User: The target is a bacterial DUF4258 domain-containing protein.

Target sequence: MKQAEFRFWVDAETGEAHIYRHGVTEAEVEEVFDFGVEVHTGRGDTRVLEGPTAAGQVLRVVYLPEPDADAVFVITAYRLEGKALQSYQKRRRKRSR

Starting binder: SGVSYDFNEKDWEKADEKMEEIYKKYDNLWKKLVKKYGDILSPEEKKALKQRVRRKMLHEMGEAWAKLEEEVKKRMEAARQ

Reply: All structures here are models of the binder with its target, and the binding outcomes are predicted from them, not measured.

User: What does p.Glu69Thr + p.Glu70Trp do to the binder?

Reply: The pair is predicted to weaken binding. In the binder's second helix, Glu69 hydrogen-bonds to target His18, His22 and Thr76, while Glu70 only grazes target Arg21. The edited binder cannot be placed reliably. Threonine is probably too short to replace glutamate's bonds, though the bulky tryptophan may also contribute.

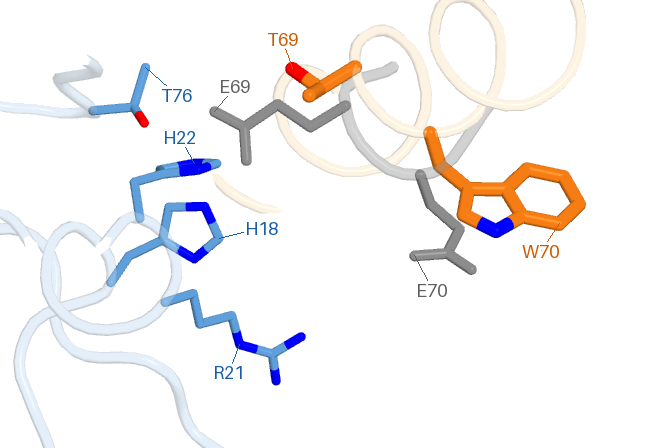
The site of p.Glu69Thr + p.Glu70Trp near target His18, Arg21, His22 and Thr76, with old side chains gray, new ones orange and target residues blue. In every panel, a dashed line is a polar contact in that particular model; the text goes by what most predictions agree on, which may be fewer bonds.

User: How about p.Glu17Asn + p.Met19Leu, in the first helix?

Reply: This ranks worse, so the starting design remains the running best. Binder Glu17 lightly touches target Arg43, and binder Met19 brushes target Gly44 and Thr46. No dependable complex emerges after the edits, which such faint contacts do little to explain.

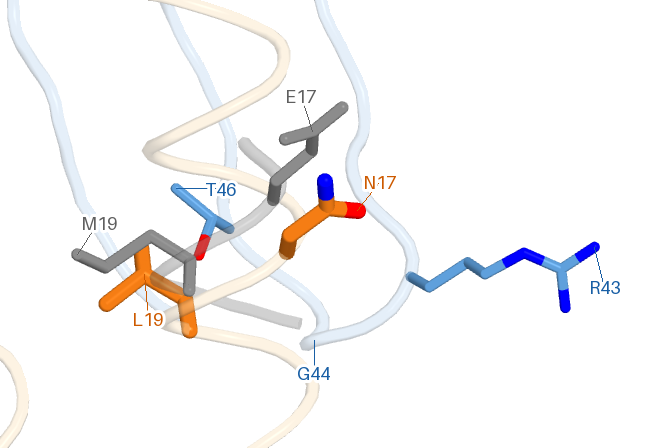
A view of p.Glu17Asn + p.Met19Leu with target Arg43, Gly44 and Thr46.

User: And p.Ser4Asn + p.Lys50Gln?

Reply: Predicted affinity is essentially unchanged, and neither edit is kept. Ser4, in the binder's N-terminal loop, rests against target Glu81, which asparagine only skims. Binder position 50, in the second helix, makes no lasting contact as either lysine or glutamine.

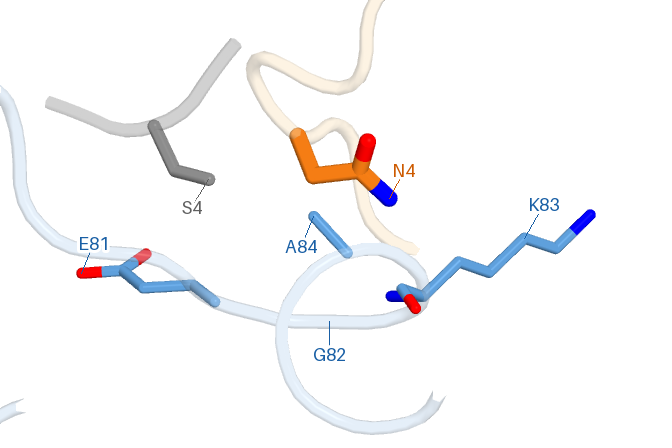
The p.Ser4Asn edit near target Glu81, Gly82, Lys83 and Ala84, with the old binder laid onto the new pose.

User: What happens with p.Ser4Thr?

Reply: It is predicted to strengthen binding and becomes the running best. Threonine keeps the contact with target Glu81 and adds a hydrogen bond to the backbone of target Arg79. Binder Tyr5 also gains a hydrogen bond to target His22. Threonine's branched side chain may steady the loop in an extended shape that suits these bonds.

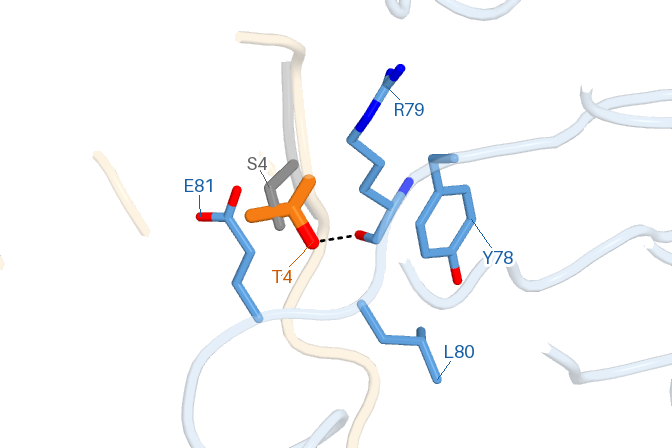
The p.Ser4Thr edit beside target Tyr78, Arg79, Leu80 and Glu81.

User: What about p.Trp65His, in the second helix?

Reply: Predicted affinity is far lower. Binder Trp65 lies against target Val62 and Ile75, a hydrophobic patch on the strands. With histidine, the binder's placement becomes uncertain. The smaller, more polar ring probably covers that patch poorly.

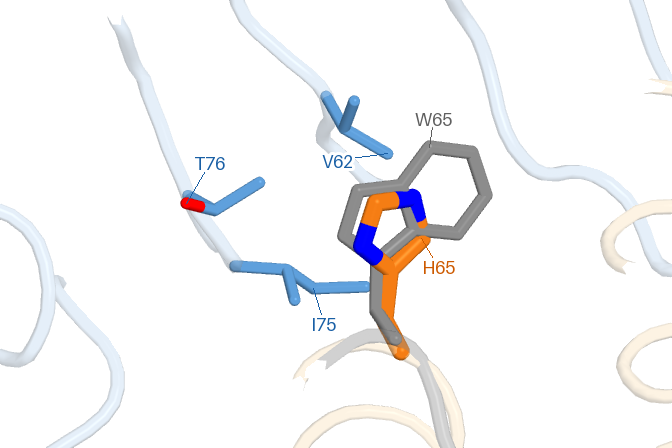
The site of p.Trp65His with target Val62, Ile75 and Thr76.

User: How does p.Phe7Tyr + p.Tyr23Ser compare?

Reply: The calculation disfavors it. Binder loop position 7 meets target Tyr78 with either ring, but in the first helix, serine gives up Tyr23's contacts with target Gly44 and Asp45. Binder Val3 loses its contact with target His22, and binder Tyr5 its hydrogen bond there, while binder Asp16 shifts from target His40 to Gly42. Either edit could be responsible.

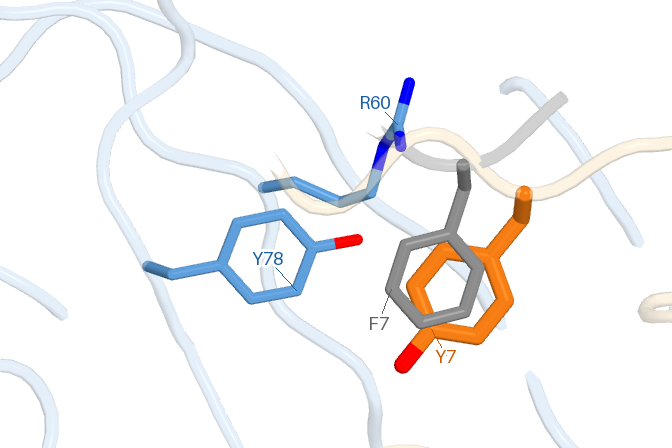
The p.Phe7Tyr edit with target Arg60 and Tyr78.

User: And p.Tyr23Ser + p.His59Asn?

Reply: This combination ranks better, and both edits are carried forward. Binder Ser23 only brushes target Gly44, and Asn59, in the binder's second helix, touches target Trp9 as lightly as histidine does. These contacts do not explain the gain. Since Ser23 appears in both this trial and the previous one, Tyr7 may be the liability there, though no edit is isolated.

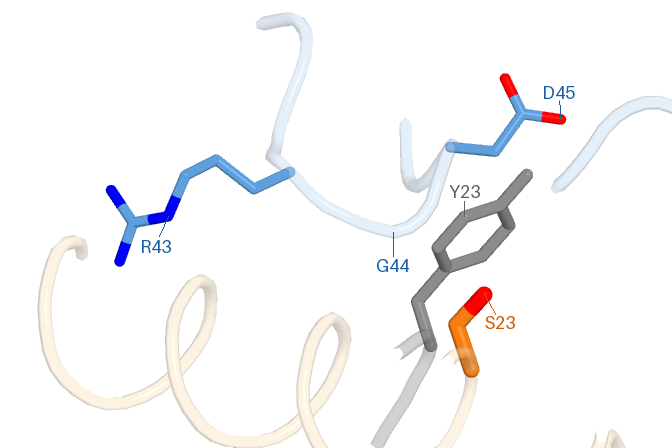
The p.Tyr23Ser edit near target Arg43, Gly44 and Asp45.

User: What does p.Ile40Lys do?

Reply: The binder is predicted to bind more tightly, making this the running best. Neither residue at this first-helix position holds a contact with the target. Lysine may suit an exposed surface better than isoleucine, but the interface offers no explanation.

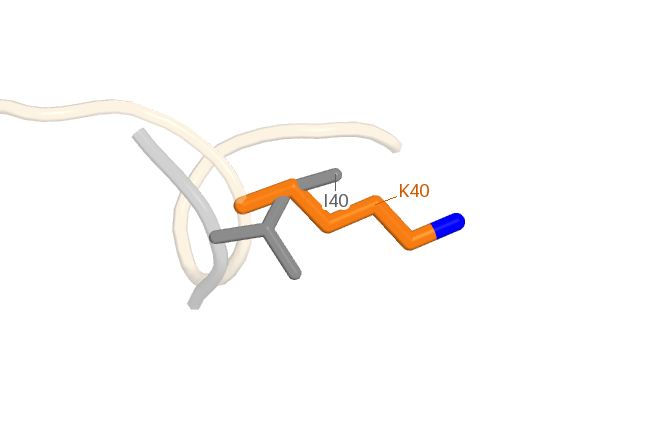
The p.Ile40Lys edit, with no target residue close enough to be drawn.

User: What about p.Phe7Ile + p.Glu69Met?

Reply: It ranks far worse. Methionine trades binder Glu69's hydrogen bonds to target His18, His22 and Thr76 for contact with target Tyr78, which binder Ile7 now merely grazes, along with target Arg60. The binder's loop also rearranges: Val3 leaves target His22 to pair with the backbone of target Arg79 and Glu81, and Thr4 and Tyr5 lose their hydrogen bonds. Both trials replacing Glu69 fare worse, suggesting its carboxylate matters, although each includes another edit.

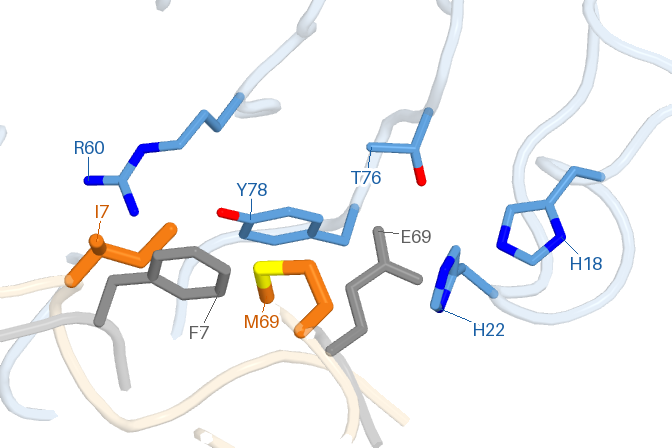
A view of p.Phe7Ile + p.Glu69Met with target His18, His22, Arg60, Thr76 and Tyr78.

User: How does the charge reversal p.Glu13Lys fare?

Reply: The ranking stays about level, so glutamate remains. Binder Glu13, in the first helix, forms a salt bridge with target Arg43 in the starting model, but not in the current one. Lysine finds no stable partner either, suggesting that the bridge is dispensable.

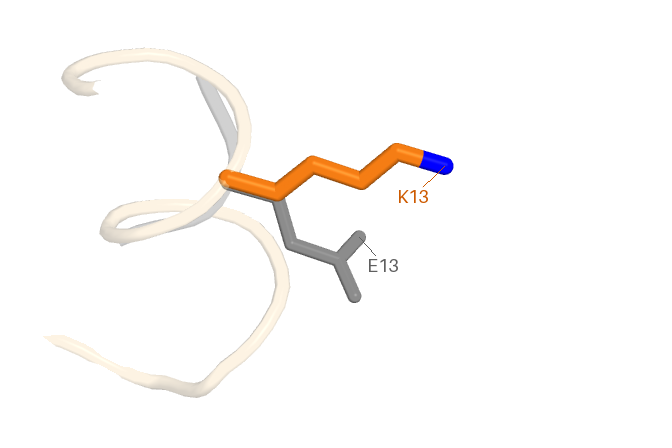
The p.Glu13Lys edit, with no target residue near enough to show.

User: And p.Tyr5Phe + p.Trp65Phe?

Reply: Together they are predicted to weaken binding. Binder Phe5 still sits against target His22 and Tyr78, but lacks the hydroxyl for bonding to His22, which binder Val3 also leaves. Binder Phe65 retains target Val62 and Ile75 and reaches Thr76, and binder Asp6 gains a salt bridge with target Arg60. The missing hydroxyl, the smaller ring at 65, or both could explain the decline.

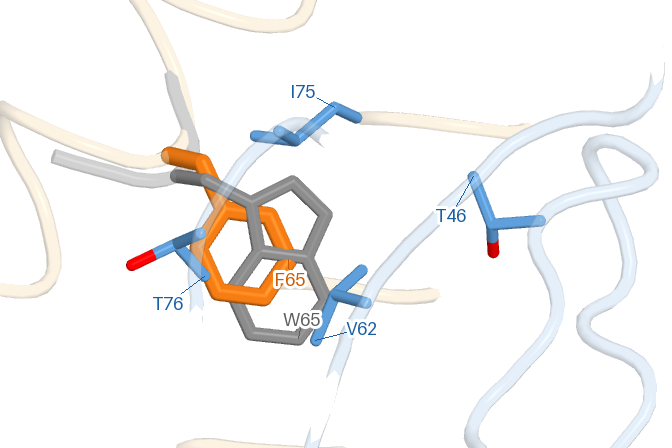
The p.Trp65Phe edit with target Thr46, Val62, Ile75 and Thr76.

User: What is the effect of p.Asn59Ile?

Reply: Predicted affinity is lower. In the current model of the running best, binder Asn59 hydrogen-bonds to target Trp9. Isoleucine's side chain cannot do so and makes only glancing contact, so a polar group seems preferable here.

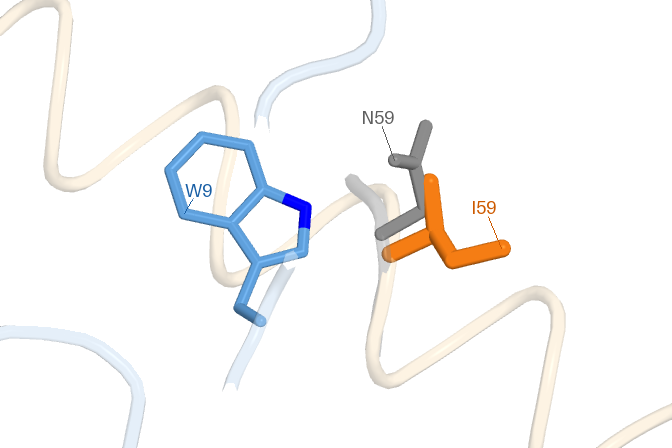
The p.Asn59Ile edit beside target Trp9.

User: What about p.Tyr5Met?

Reply: The design is predicted to bind more weakly. Methionine still contacts target His22 and Tyr78, but the hydrogen bond to His22 disappears. Binder Val3 also loses His22, and binder Thr4 its bond to target Arg79. Together with the Phe5 trial, this suggests that tyrosine's hydroxyl helps position the loop.

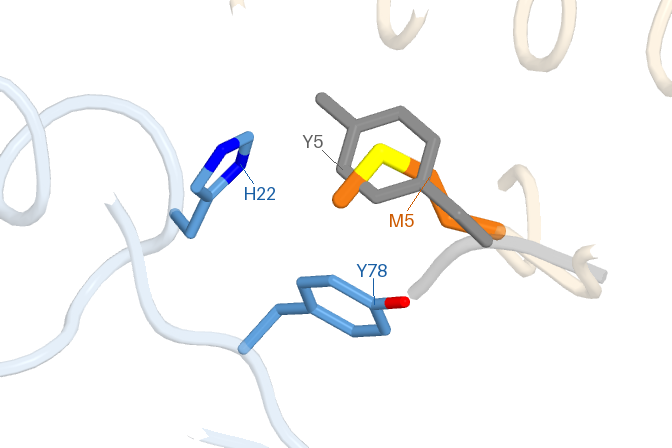
The p.Tyr5Met edit with target His22 and Tyr78.

User: How does p.Met19Ser + p.Leu58Gln do?

Reply: The calculation favors it, and both edits join the running best. Leu58, in the binder's second helix, lies against target Leu64 and Phe73. Glutamine keeps Phe73 and hydrogen-bonds to target Arg7 and Glu66, as its amide can both accept and donate. Binder Ser19, like methionine, only skims target Gly44 and Thr46. Elsewhere, binder Ser23 bonds to target Asp45, and binder Met57 and Met61 gain contacts with target Leu64 and Thr46, respectively. Gln58 is a plausible contributor, but its effect is not isolated.

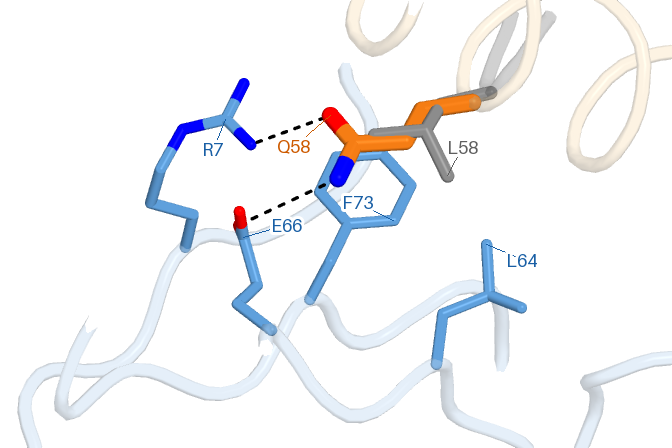
The p.Leu58Gln edit among target Arg7, Leu64, Glu66 and Phe73.

User: And p.Gln58Glu + p.Gly62Tyr?

Reply: Binding is predicted to be much weaker. Binder Glu58 keeps target Phe73 and forms a salt bridge with target Arg7, but puts a negative charge beside target Glu66. Binder Gly62 hardly meets target Trp9 and Ile75, whereas tyrosine presses against both and bonds to target His18. Meanwhile, the binder's loop rearranges as it does with p.Phe7Ile + p.Glu69Met. Repulsion, crowding or both may outweigh the added contacts.

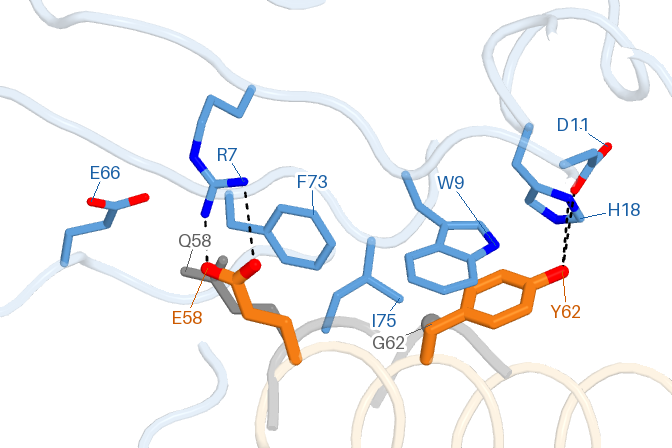
A view of p.Gln58Glu + p.Gly62Tyr with target Arg7, Trp9, Asp11, His18, Glu66, Phe73 and Ile75.

User: What about p.Lys50Tyr + p.Glu63Trp?

Reply: Predicted affinity hardly moves, and the running best stands. Tyrosine exchanges the salt bridge that binder Lys50 now makes with target Asp68 for contact with target Pro67. Farther along the helix, tryptophan keeps binder Glu63's contact with target Trp9 and adds target Glu13. The effects may be small or may cancel.

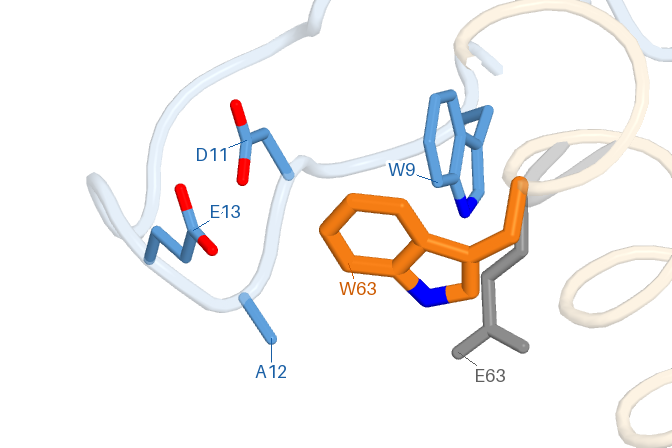
The p.Glu63Trp edit near target Trp9, Asp11, Ala12 and Glu13.

User: What does p.Ala66Ile do?

Reply: It is strongly disfavored by the calculation. Ala66, in the binder's second helix, nestles against target Trp9, and isoleucine also reaches target His18. Binder Tyr5 and Ser19 gain hydrogen bonds to target Arg60 and Thr46, respectively, but the binder's loop loses its links to target His22 and Arg79. The larger, branched side chain probably pushes the binder out of position.

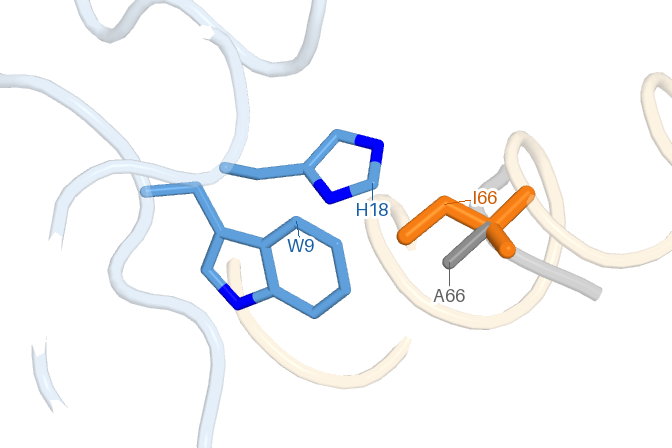
The p.Ala66Ile edit beside target Trp9 and His18.

User: And p.Glu63Arg?

Reply: It ranks about the same and is not kept. Arginine leans on target Trp9 just as glutamate does. With glutamate, tryptophan and arginine all making this contact, binder position 63 appears tolerant of charge and size.

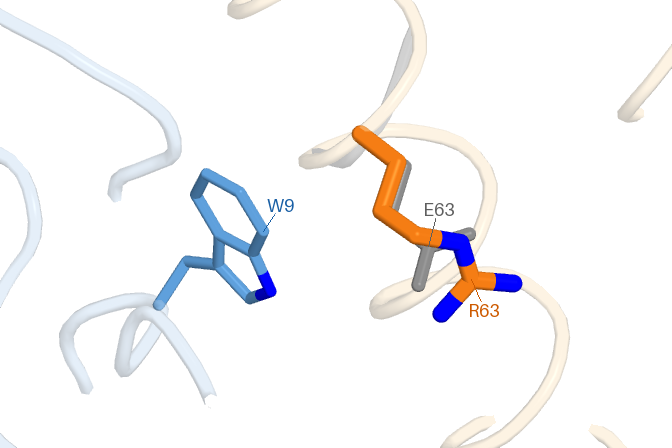
The p.Glu63Arg edit with target Trp9.

User: How does p.Val3Leu + p.Asp16Leu fare?

Reply: Predicted affinity falls sharply. Binder Leu3 only grazes target His22, where valine sits closely. In the first helix, Asp16 hydrogen-bonds to target His40 and contacts Gly42, while leucine meets target Arg43 instead. Binder Trp12 gains target Val62, but binder Thr4 and Tyr5 lose their hydrogen bonds, and Tyr5 leaves target Tyr78. Either edit could drive the loss.

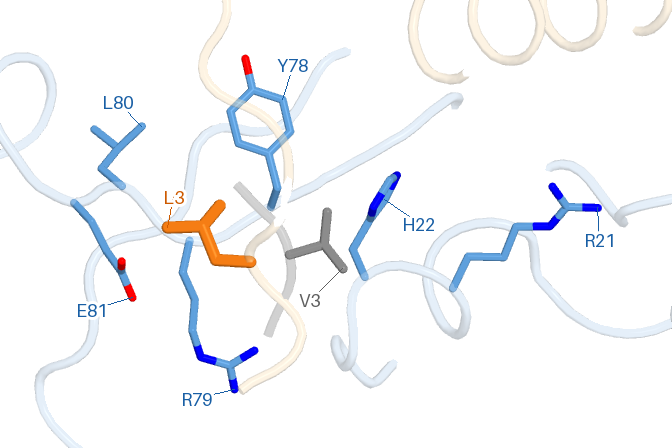
The p.Val3Leu edit near target Arg21, His22, Tyr78, Arg79, Leu80 and Glu81.

User: Which design is best overall, and what does this target want?

Reply: The best carries p.Ser4Thr + p.Met19Ser + p.Tyr23Ser + p.Ile40Lys + p.Leu58Gln + p.His59Asn. It ranks far better than the start, with a confidently modeled interface.

Its sequence is: SGVTYDFNEKDWEKADEKSEEISKKYDNLWKKLVKKYGDKLSPEEKKALKQRVRRKMQNEMGEAWAKLEEEVKKRMEAARQ

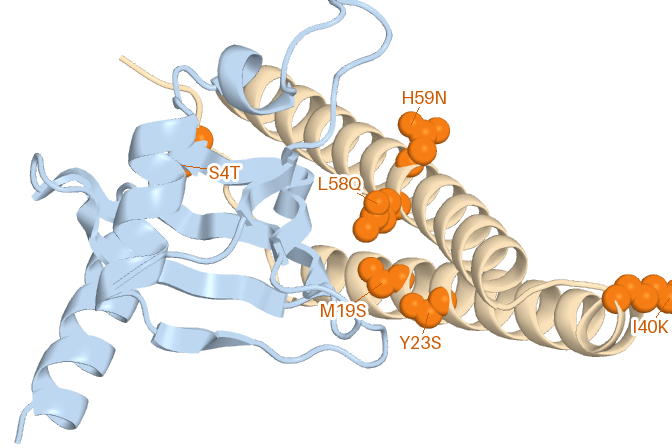
The whole final complex, with the target pale blue, the binder pale orange and side chains that differ from the start as orange spheres.

In the binder's loop, the predictions favor Thr4 bonding to the backbone of target Arg79 and Tyr5 bonding to target His22, with Val3 and Phe7 retained. Loss of those bonds recurs among the most disfavored designs.

In the second helix, they favor a large hydrophobic ring, Trp65, over target Val62 and Ile75, and a small Ala66 against target Trp9. Polar partners suit the surroundings: Asn59 for target Trp9 and, on the evidence of paired edits, neutral Gln58 for target Arg7 and Glu66, and acidic Glu69 for target His18, His22 and Thr76.

In the first helix, the best design keeps Asp16 bonded to target His40. Binder Trp12 against target His40, Val48 and Arg60, and binder Glu20's salt bridge with target Arg43, also contribute contacts but are untested. Lysine is favored at binder position 40, away from the target, while positions 13, 50 and 63 appear tolerant.

The predictions argue against histidine at binder position 65, added bulk at 66, and removing the hydrogen-bonding groups at 5 or 59. Less certainly, they disfavor a negative charge at 58 and a large ring at 62. Extra contacts bring no predicted benefit in designs that disturb the loop's hold on the target.